Researcher: The target is a HicB family antitoxin from Campylobacter: MKDLEYYLNLPYKIEIEKIPENDGGGYCAMMPEFKGTALFWGDGKSEVEALKDLKLAFKSALTGLIESGKKIPEPKAKTDKTKSIAITLKQSVIDRIDRHAKELGISRSALIFKGMDSYLNNVMKA

The starting binder is a nanobody: QVQLQESGGGLVQPGGSLRLSCAASGFTFSSYAMSWVRQAPEKGLEWVSTILRSSGTTYYKDSVKGRFTVSRDNAKNTLYLQMNSLKPEDAAQYYCARAVSNKVALFGAGFDLRGQGTQVTVSS

The predicted pose of the binder on its target:
């Protein structure tokens, strides 16, 4: 469904590092969001050259990922390691949470997090 | 002559540790990213870890993350793999490899040079 061009236009982070002369000099570019999925990088004498090299490696990696059907990470503006969990609560507690979440203009999940975070910070200070 | 030579393998009990070394010669070691790959009997080659030219940039297969540490000493032309908390599934022939960035590499980098390997055996 999603093709090569879709991913090429996503706003992935790029990190560029100047390489000390003792290590051969120049620059190395990488895309940290692909850590654990695919390994590729770019090298060059300048930032521009390293980015060009990275772009070639990225296109090649994407082609392989798409052909293999592997899940391709997307840059996340919203979700940073969010995981869904299931919990069981009495209905009256759920209703209370939902009522207050609505009053605060936040989600059920956000209110649960704020409450737990507050409790842990106050009770676990000792 | 361009060569990679691994050493440091051996027999260890589960939970034990080994440190692998890889001596490089015949090329400018500091100009290349380097990888560790492994092969168990009747299995394909499996990527383990990669270190870029910058010694601070390392990557690990998920199953070894936190247990294995790759490092390099460019002055000695040597690549290392510290393996802690070894498990039976880690038993394999371990190879040092010269990584190539501009090739397709779905899990780990491709490589254009590989050593002869060193055997790691984990017996229980």
């Amino acid at each position: 469904m999603k093709d090569l061009e879709y991913y090429l236009n996503l706003p992935y982070k790029i990190e560029i590092e100047k390489i000390p002369e003792n290590d051969g000099g120049g620059y190395c570019a990488m895309m940290p969001e692909f850590k654990g999925t695919a390994l590729f990088w770019g090298d060059g004498k300048s930032e521009v050259e390293a980015l060009k090299d990275l772009k070639l490696a990225f296109k090649s990696a994407l082609t392989g990922l798409i052909e293999s059907g592997k899940k391709i990470p997307e840059p996340k503006a919203k979700t940073d390691k969010t995981k869904s969990i299931a919990i069981t609560l009495k209905q009256s507690v759920i209703d209370r949470i939902d009522r207050h979440a609505k009053e605060l203009g936040i989600s059920r999940s956000a209110l649960i997090f704020k409450g737990m975070d507050s409790y842990l910070n106050n009770v676990m200070k000792a | 002559q361009v060569q990679l030579q691994e050493s440091g393998g051996g027999l260890v009990q589960p939970g034990g540790s080994l440190r692998l070394s890889c001596a490089a010669s015949g090329f400018t070691f500091s100009s290349y990213a380097m990888s560790w790959v492994r092969q168990a009997p009747e299995k394909g080659l499996e990527w383990v870890s990669t270190i870029l030219r910058s010694s601070g940039t390392t990557y690990y297969k998920d199953s070894v993350k936190g247990r294995f540490t790759v490092s390099r000493d460019n002055a000695k032309n040597t690549l290392y793999l510290q393996m802690n908390s070894l498990k039976p599934e880690d038993a394999a022939q371990y190879y040092c490899a010269r990584a190539v960035s501009n090739k397709v590499a779905l899990f780990g980098a491709g490589f254009d040079l590989r050593g002869q390997g060193t055997q790691v055996t984990v017996s229980s």

Where do they meet?

Modeller: The site centres on the target's loop residues L39 and W41. Around them lie its acidic E17, D23 and D43, and a helix bearing S60, G64 and L65. The nanobody engages mainly through CDR2 and CDR3. Numbering runs sequentially along each chain, with no antibody scheme. All structures and binding effects here are predictions, and experiments might show something different.

Researcher: What does R53V/K103R do to the binder?

Modeller: R53 in CDR2 forms a salt bridge with target D43 and a hydrogen bond to the backbone of target G25, while K103 in CDR3 has no stable contact. Predicted affinity falls, and the mutant cannot be placed reliably on the target. Valine can make neither of arginine's bonds, a plausible cause, though the two mutations are not separated.

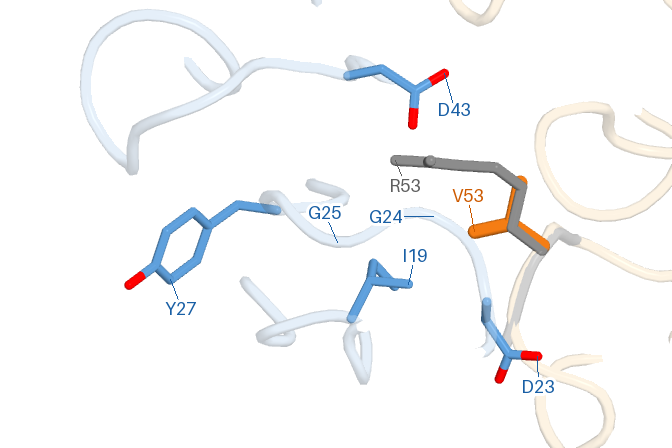
R53V, overlaid on the baseline pose near target G25 and D43, with the old side chain gray, the new one orange and target residues blue. Throughout, dashed lines are the polar contacts of just the one model drawn; the text counts only contacts that most of the models share.

Researcher: And R53G/S101N?

Modeller: Along with R53, this replaces S101 in CDR3, which rests against target W41 and hydrogen-bonds to its backbone. The pair is expected to hurt. No dependable pose emerges, but polar anchors in both loops may be disturbed.

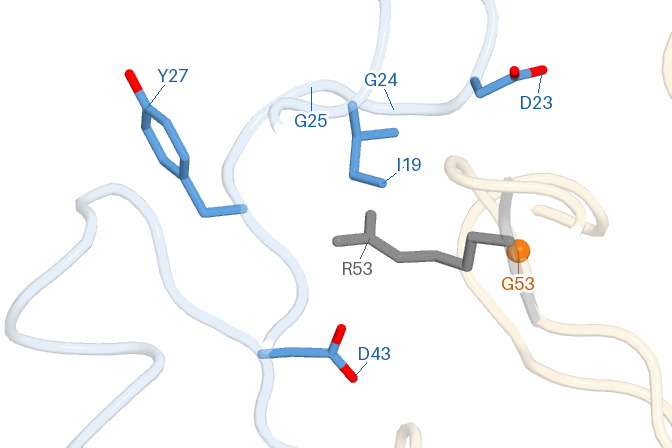
R53G, overlaid on the baseline pose near target G25 and D43.

Researcher: What about G108P?

Modeller: G108 in CDR3 only grazes target L39. Predicted affinity is lower, and the placement is uncertain. So slight a contact explains little; proline may forbid a backbone shape that glycine allows.

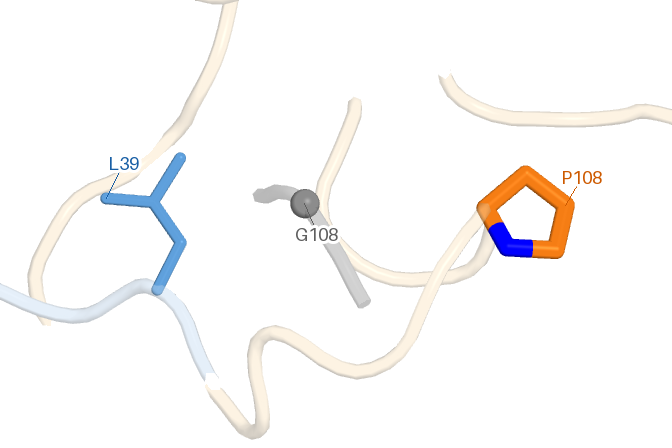
G108P, overlaid on the baseline pose beside target L39.

Researcher: How does L52V/V100D/L106F fare?

Modeller: L52 in CDR2 lies against target W41. In CDR3, V100 brushes the same tryptophan and L106 leans on target G64 and L65. The mutant is inferior by the score and has no clear pose. A shorter side chain or a new charge near the tryptophan could be responsible, as could extra bulk at the helix.

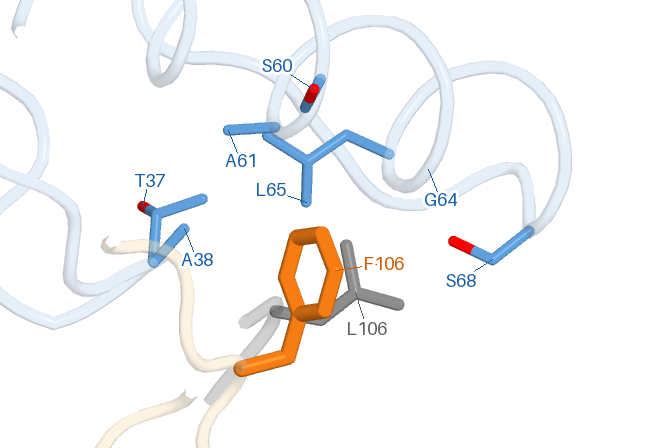
L106F near target A61, G64 and L65.

Researcher: What happens with T57N?

Modeller: T57 in CDR2 hydrogen-bonds to target E17 and touches target M30. Predicted affinity is about the same, so the starting design remains the baseline. Asparagine keeps both contacts, suggesting that either small polar side chain serves. Elsewhere, binder V104 and F107 gain contact with target L39 as binder A109 loses it, and F107 also reaches target A38.

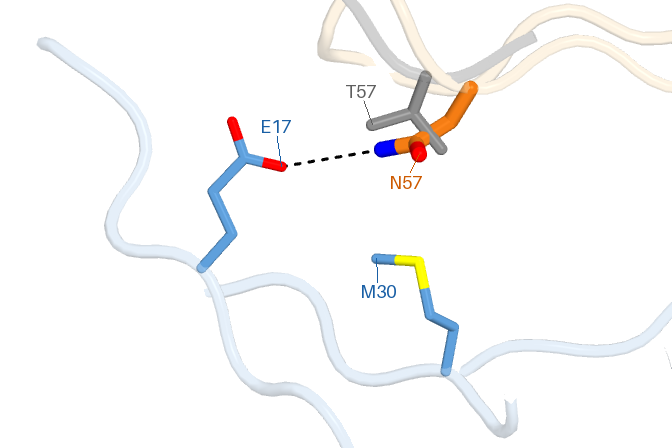
T57N beside target E17 and M30.

Researcher: And S30R/R53L/L106I?

Modeller: S30 in CDR1 touches target D23, R53 bonds to target G25 and D43, and L106 meets the target helix. Predicted affinity falls, with no trustworthy pose to inspect. Leucine cannot replace arginine's polar bonds, although the other mutations may also contribute.

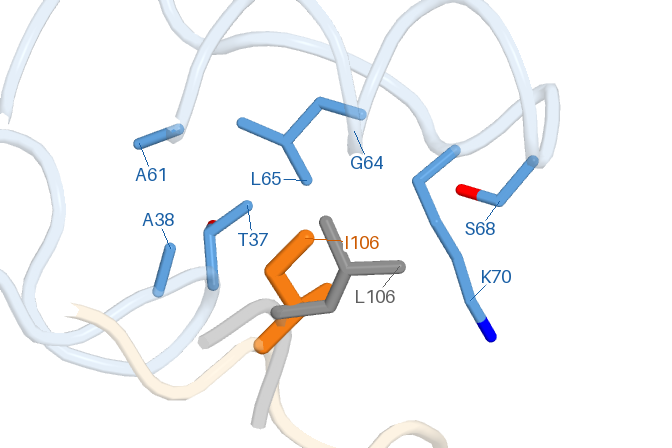
L106I near target G64, L65 and K70.

Researcher: What does Y59W/S101G do?

Modeller: Y59 in CDR2 sits against target M30, K35 and L39, and S101 bonds to the backbone of target W41. This mutant is inferior by the score, and its contacts are unresolved. Tryptophan may be too large for the tyrosine's place, or glycine may loosen CDR3.

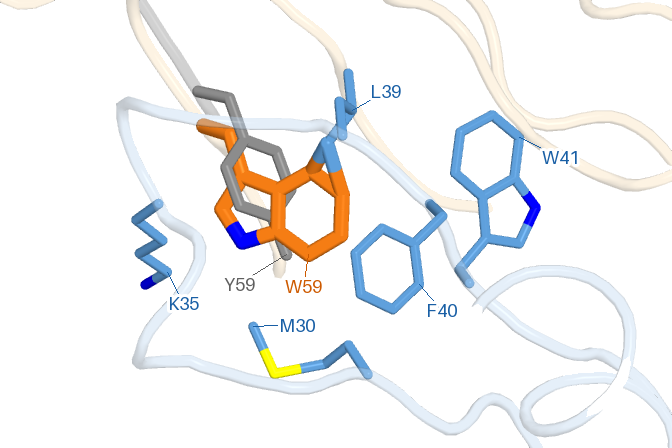
Y59W among target M30, K35 and L39.

Researcher: What about R53I alone?

Modeller: It replaces only the arginine that bonds to target G25 and D43. Predicted affinity is lower, and the pose is unreliable. Here the loss belongs to position 53, probably because a branched hydrocarbon offers neither charge nor hydrogen bond donors to this acidic patch.

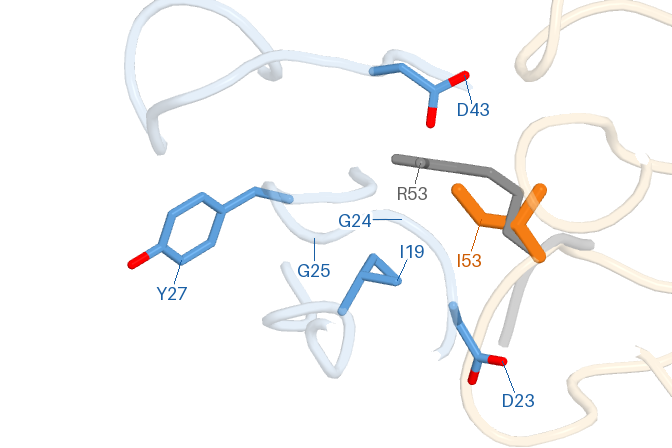
R53I, overlaid on the baseline pose near target D23, G25 and D43.

Researcher: And L106S?

Modeller: L106 contacts G64 and L65 on the target helix. Predicted affinity is essentially unchanged, and the baseline stays. Serine makes no lasting contact, so the leucine's packing appears dispensable.

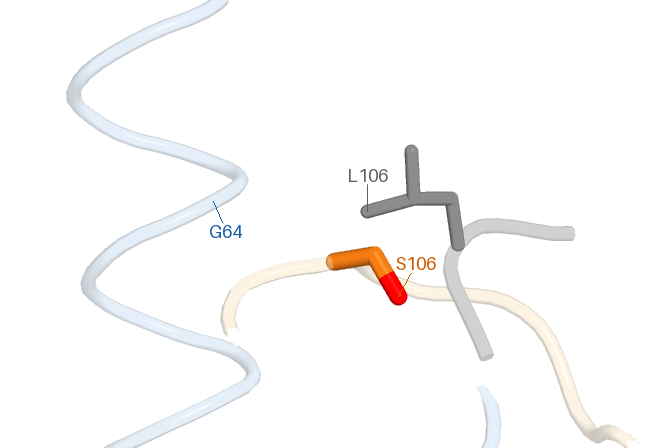
L106S near target G64, with the old binder overlaid on the new pose.

Researcher: How does R53S/A99V/S101K compare?

Modeller: R53 bonds to target G25 and D43, while A99 and S101 in CDR3 both touch target W41. The combination is expected to hurt, and gives no convincing pose. Losing the arginine may be enough, but larger side chains could also crowd the tryptophan.

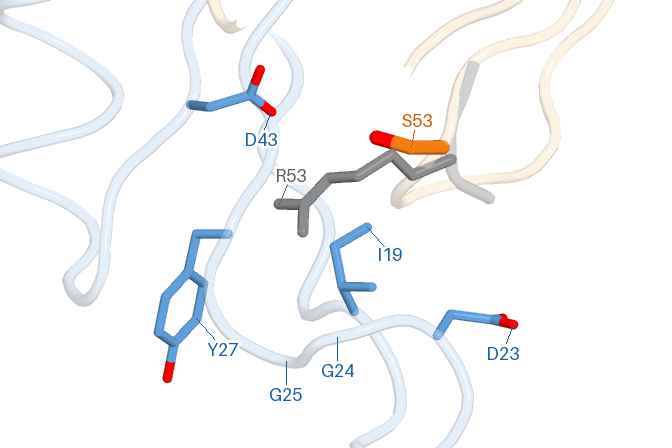
R53S, overlaid on the baseline pose near target G25 and D43.

Researcher: What about V100G/L106Q?

Modeller: V100 brushes target W41, and L106 lies on target G64 and L65. Predicted affinity rises, making this mutant the baseline. G100 has no stable contact, but Q106 fits against target A38 and L39 and hydrogen-bonds to their backbones.

The pose also shifts. Binder T50 reaches target W41, the backbone of binder S55 bonds to target D23, and binder N102 bonds to target S60. Binder S101 and A109 stop packing against target W41 and L39, respectively. Glutamine's amide suits exposed backbone, and glycine may let CDR3 rearrange, but neither can be credited alone.

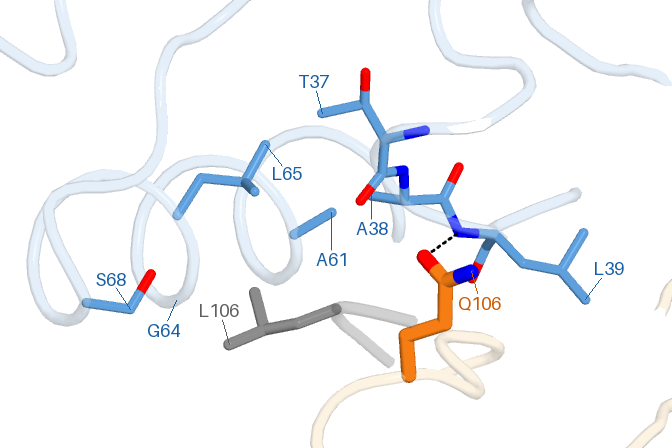
L106Q with target A38, L39, G64 and L65.

Researcher: What does R53K/Y59I/V104A do to that baseline?

Modeller: R53 now lies against target I19 and still bonds to target G25. Y59 covers target M30 and L39, and V104 in CDR3 nestles among target F40, A57 and A61. Predicted affinity falls sharply, leaving no reliable pose. Each replacement is smaller, so packing may suffer in several places even though lysine preserves the charge.

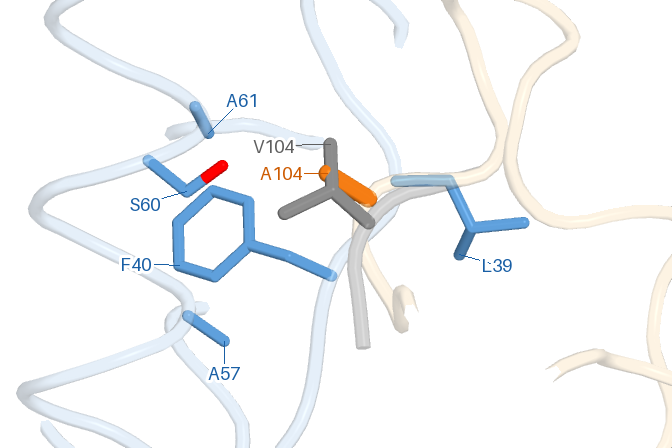
V104A among target F40, A57 and A61.

Researcher: And L52I/A105H?

Modeller: L52 contacts target W41. A105 in CDR3 touches target L39, and their backbones share a hydrogen bond. The mutant is far inferior by the score and cannot be positioned with confidence. Histidine might obstruct the close backbone pairing, while isoleucine's different branching might fit the tryptophan poorly.

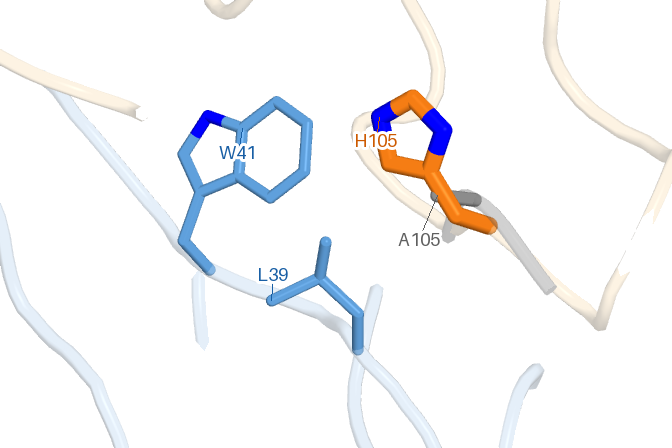
A105H beside target L39 and W41.

Researcher: How does S101P fare?

Modeller: In this baseline, S101 only skims target D53. Predicted affinity is higher, and the mutation is carried forward. Proline has no steady contact, and binder N102 trades its hydrogen bond to target S60 for packing. Those contacts do not explain the gain; proline may stiffen CDR3 in a suitable shape.

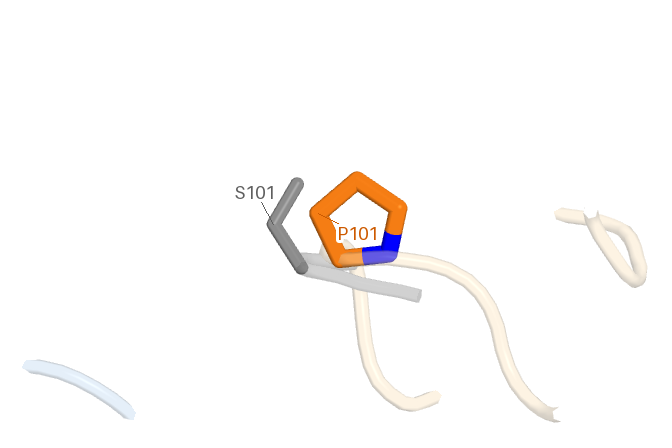
S101P, with no target residue close enough to be drawn.

Researcher: What about L52N/R53K/S55N?

Modeller: All are in CDR2. L52 meets target W41, R53 meets target I19 and G25, and S55 bonds to target D23 through both backbone and side chain. Predicted affinity is much lower, with no settled pose. A polar amide probably suits the tryptophan less than leucine does, and the neighbouring bonds may suffer too.

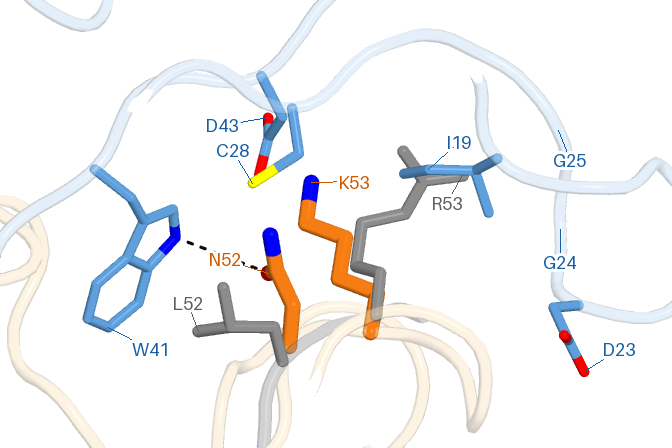
R53K and L52N near target I19, G25 and W41.

Researcher: And S55T/T57N/F111Y?

Modeller: S55 bonds to target D23, T57 now only grazes target E17, and F111 in CDR3 has no consistent contact. The mutant is superior by the score and becomes the baseline. T55 keeps just the backbone bond to target D23, N57 hydrogen-bonds to target E17, and Y111 has no regular partner. Binder N102 also regains its bond to target S60.

Asparagine may reach the glutamate better in the shifted pose. That would fit T57N being neutral earlier, when threonine already makes the bond, but the gain could also come from the other mutations.

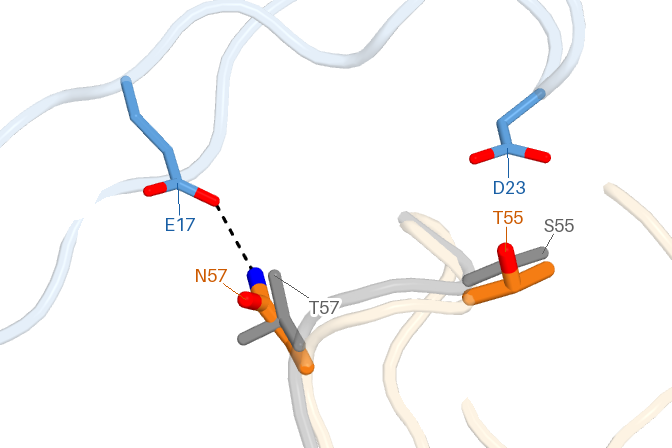
S55T and T57N beside target D23 and E17.

Researcher: What does L52V do alone?

Modeller: L52 still rests on target W41. Predicted affinity falls steeply, and no credible pose remains. Valine is also hydrophobic, so leucine's reach and shape probably matter. That agrees with the losses in mutants carrying isoleucine or asparagine here.

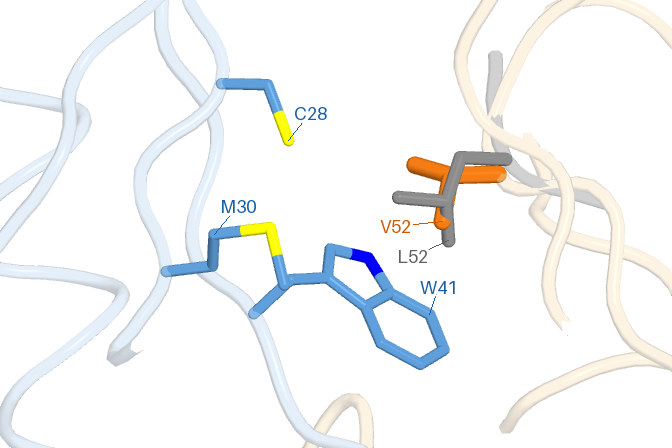
L52V near target C28, M30 and W41.

Researcher: Which design is best overall?

Modeller: The one carrying S55T/T57N/V100G/S101P/L106Q/F111Y. It is far superior to the start by the score, and its interface is predicted with confidence. Its sequence is: QVQLQESGGGLVQPGGSLRLSCAASGFTFSSYAMSWVRQAPEKGLEWVSTILRSTGNTYYKDSVKGRFTVSRDNAKNTLYLQMNSLKPEDAAQYYCARAGPNKVAQFGAGYDLRGQGTQVTVSS

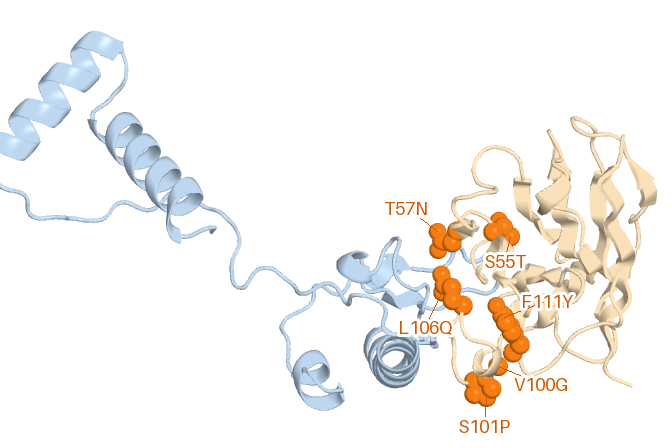
The final complex, with the target pale blue, the binder pale orange and side chains that differ from the start as orange spheres.

Researcher: What does this target want from a binder?

Modeller: The predictions favor close packing around target W41 and L39. Binder A33, T50, L52 and A99 surround the tryptophan, with leucine at 52 the best supported choice, and binder Y59 lays an aromatic ring against target M30 and L39. Nearby, they favor polar CDR2 residues: arginine at 53 against target I19 and G25, a backbone bond from 55 to target D23, and a hydrogen bond donor at 57 for target E17.

In the favored CDR3, K103 and A105 pair backbone to backbone with target W41 and L39, and K103 forms a salt bridge with target D53. Hydrophobic V104 and F107 cover the target helix, while the amides N102 and Q106 bond to target S60 and the target L39 backbone. Glycine at 100 and proline at 101 may serve by shaping the loop.

The predictions argue most directly against shortening binder L52, making R53 hydrophobic or putting proline at 108. More tentatively, since the evidence comes from combined mutations, they disfavor bulk at binder 99 or 105, a smaller residue at 104, and replacing Y59.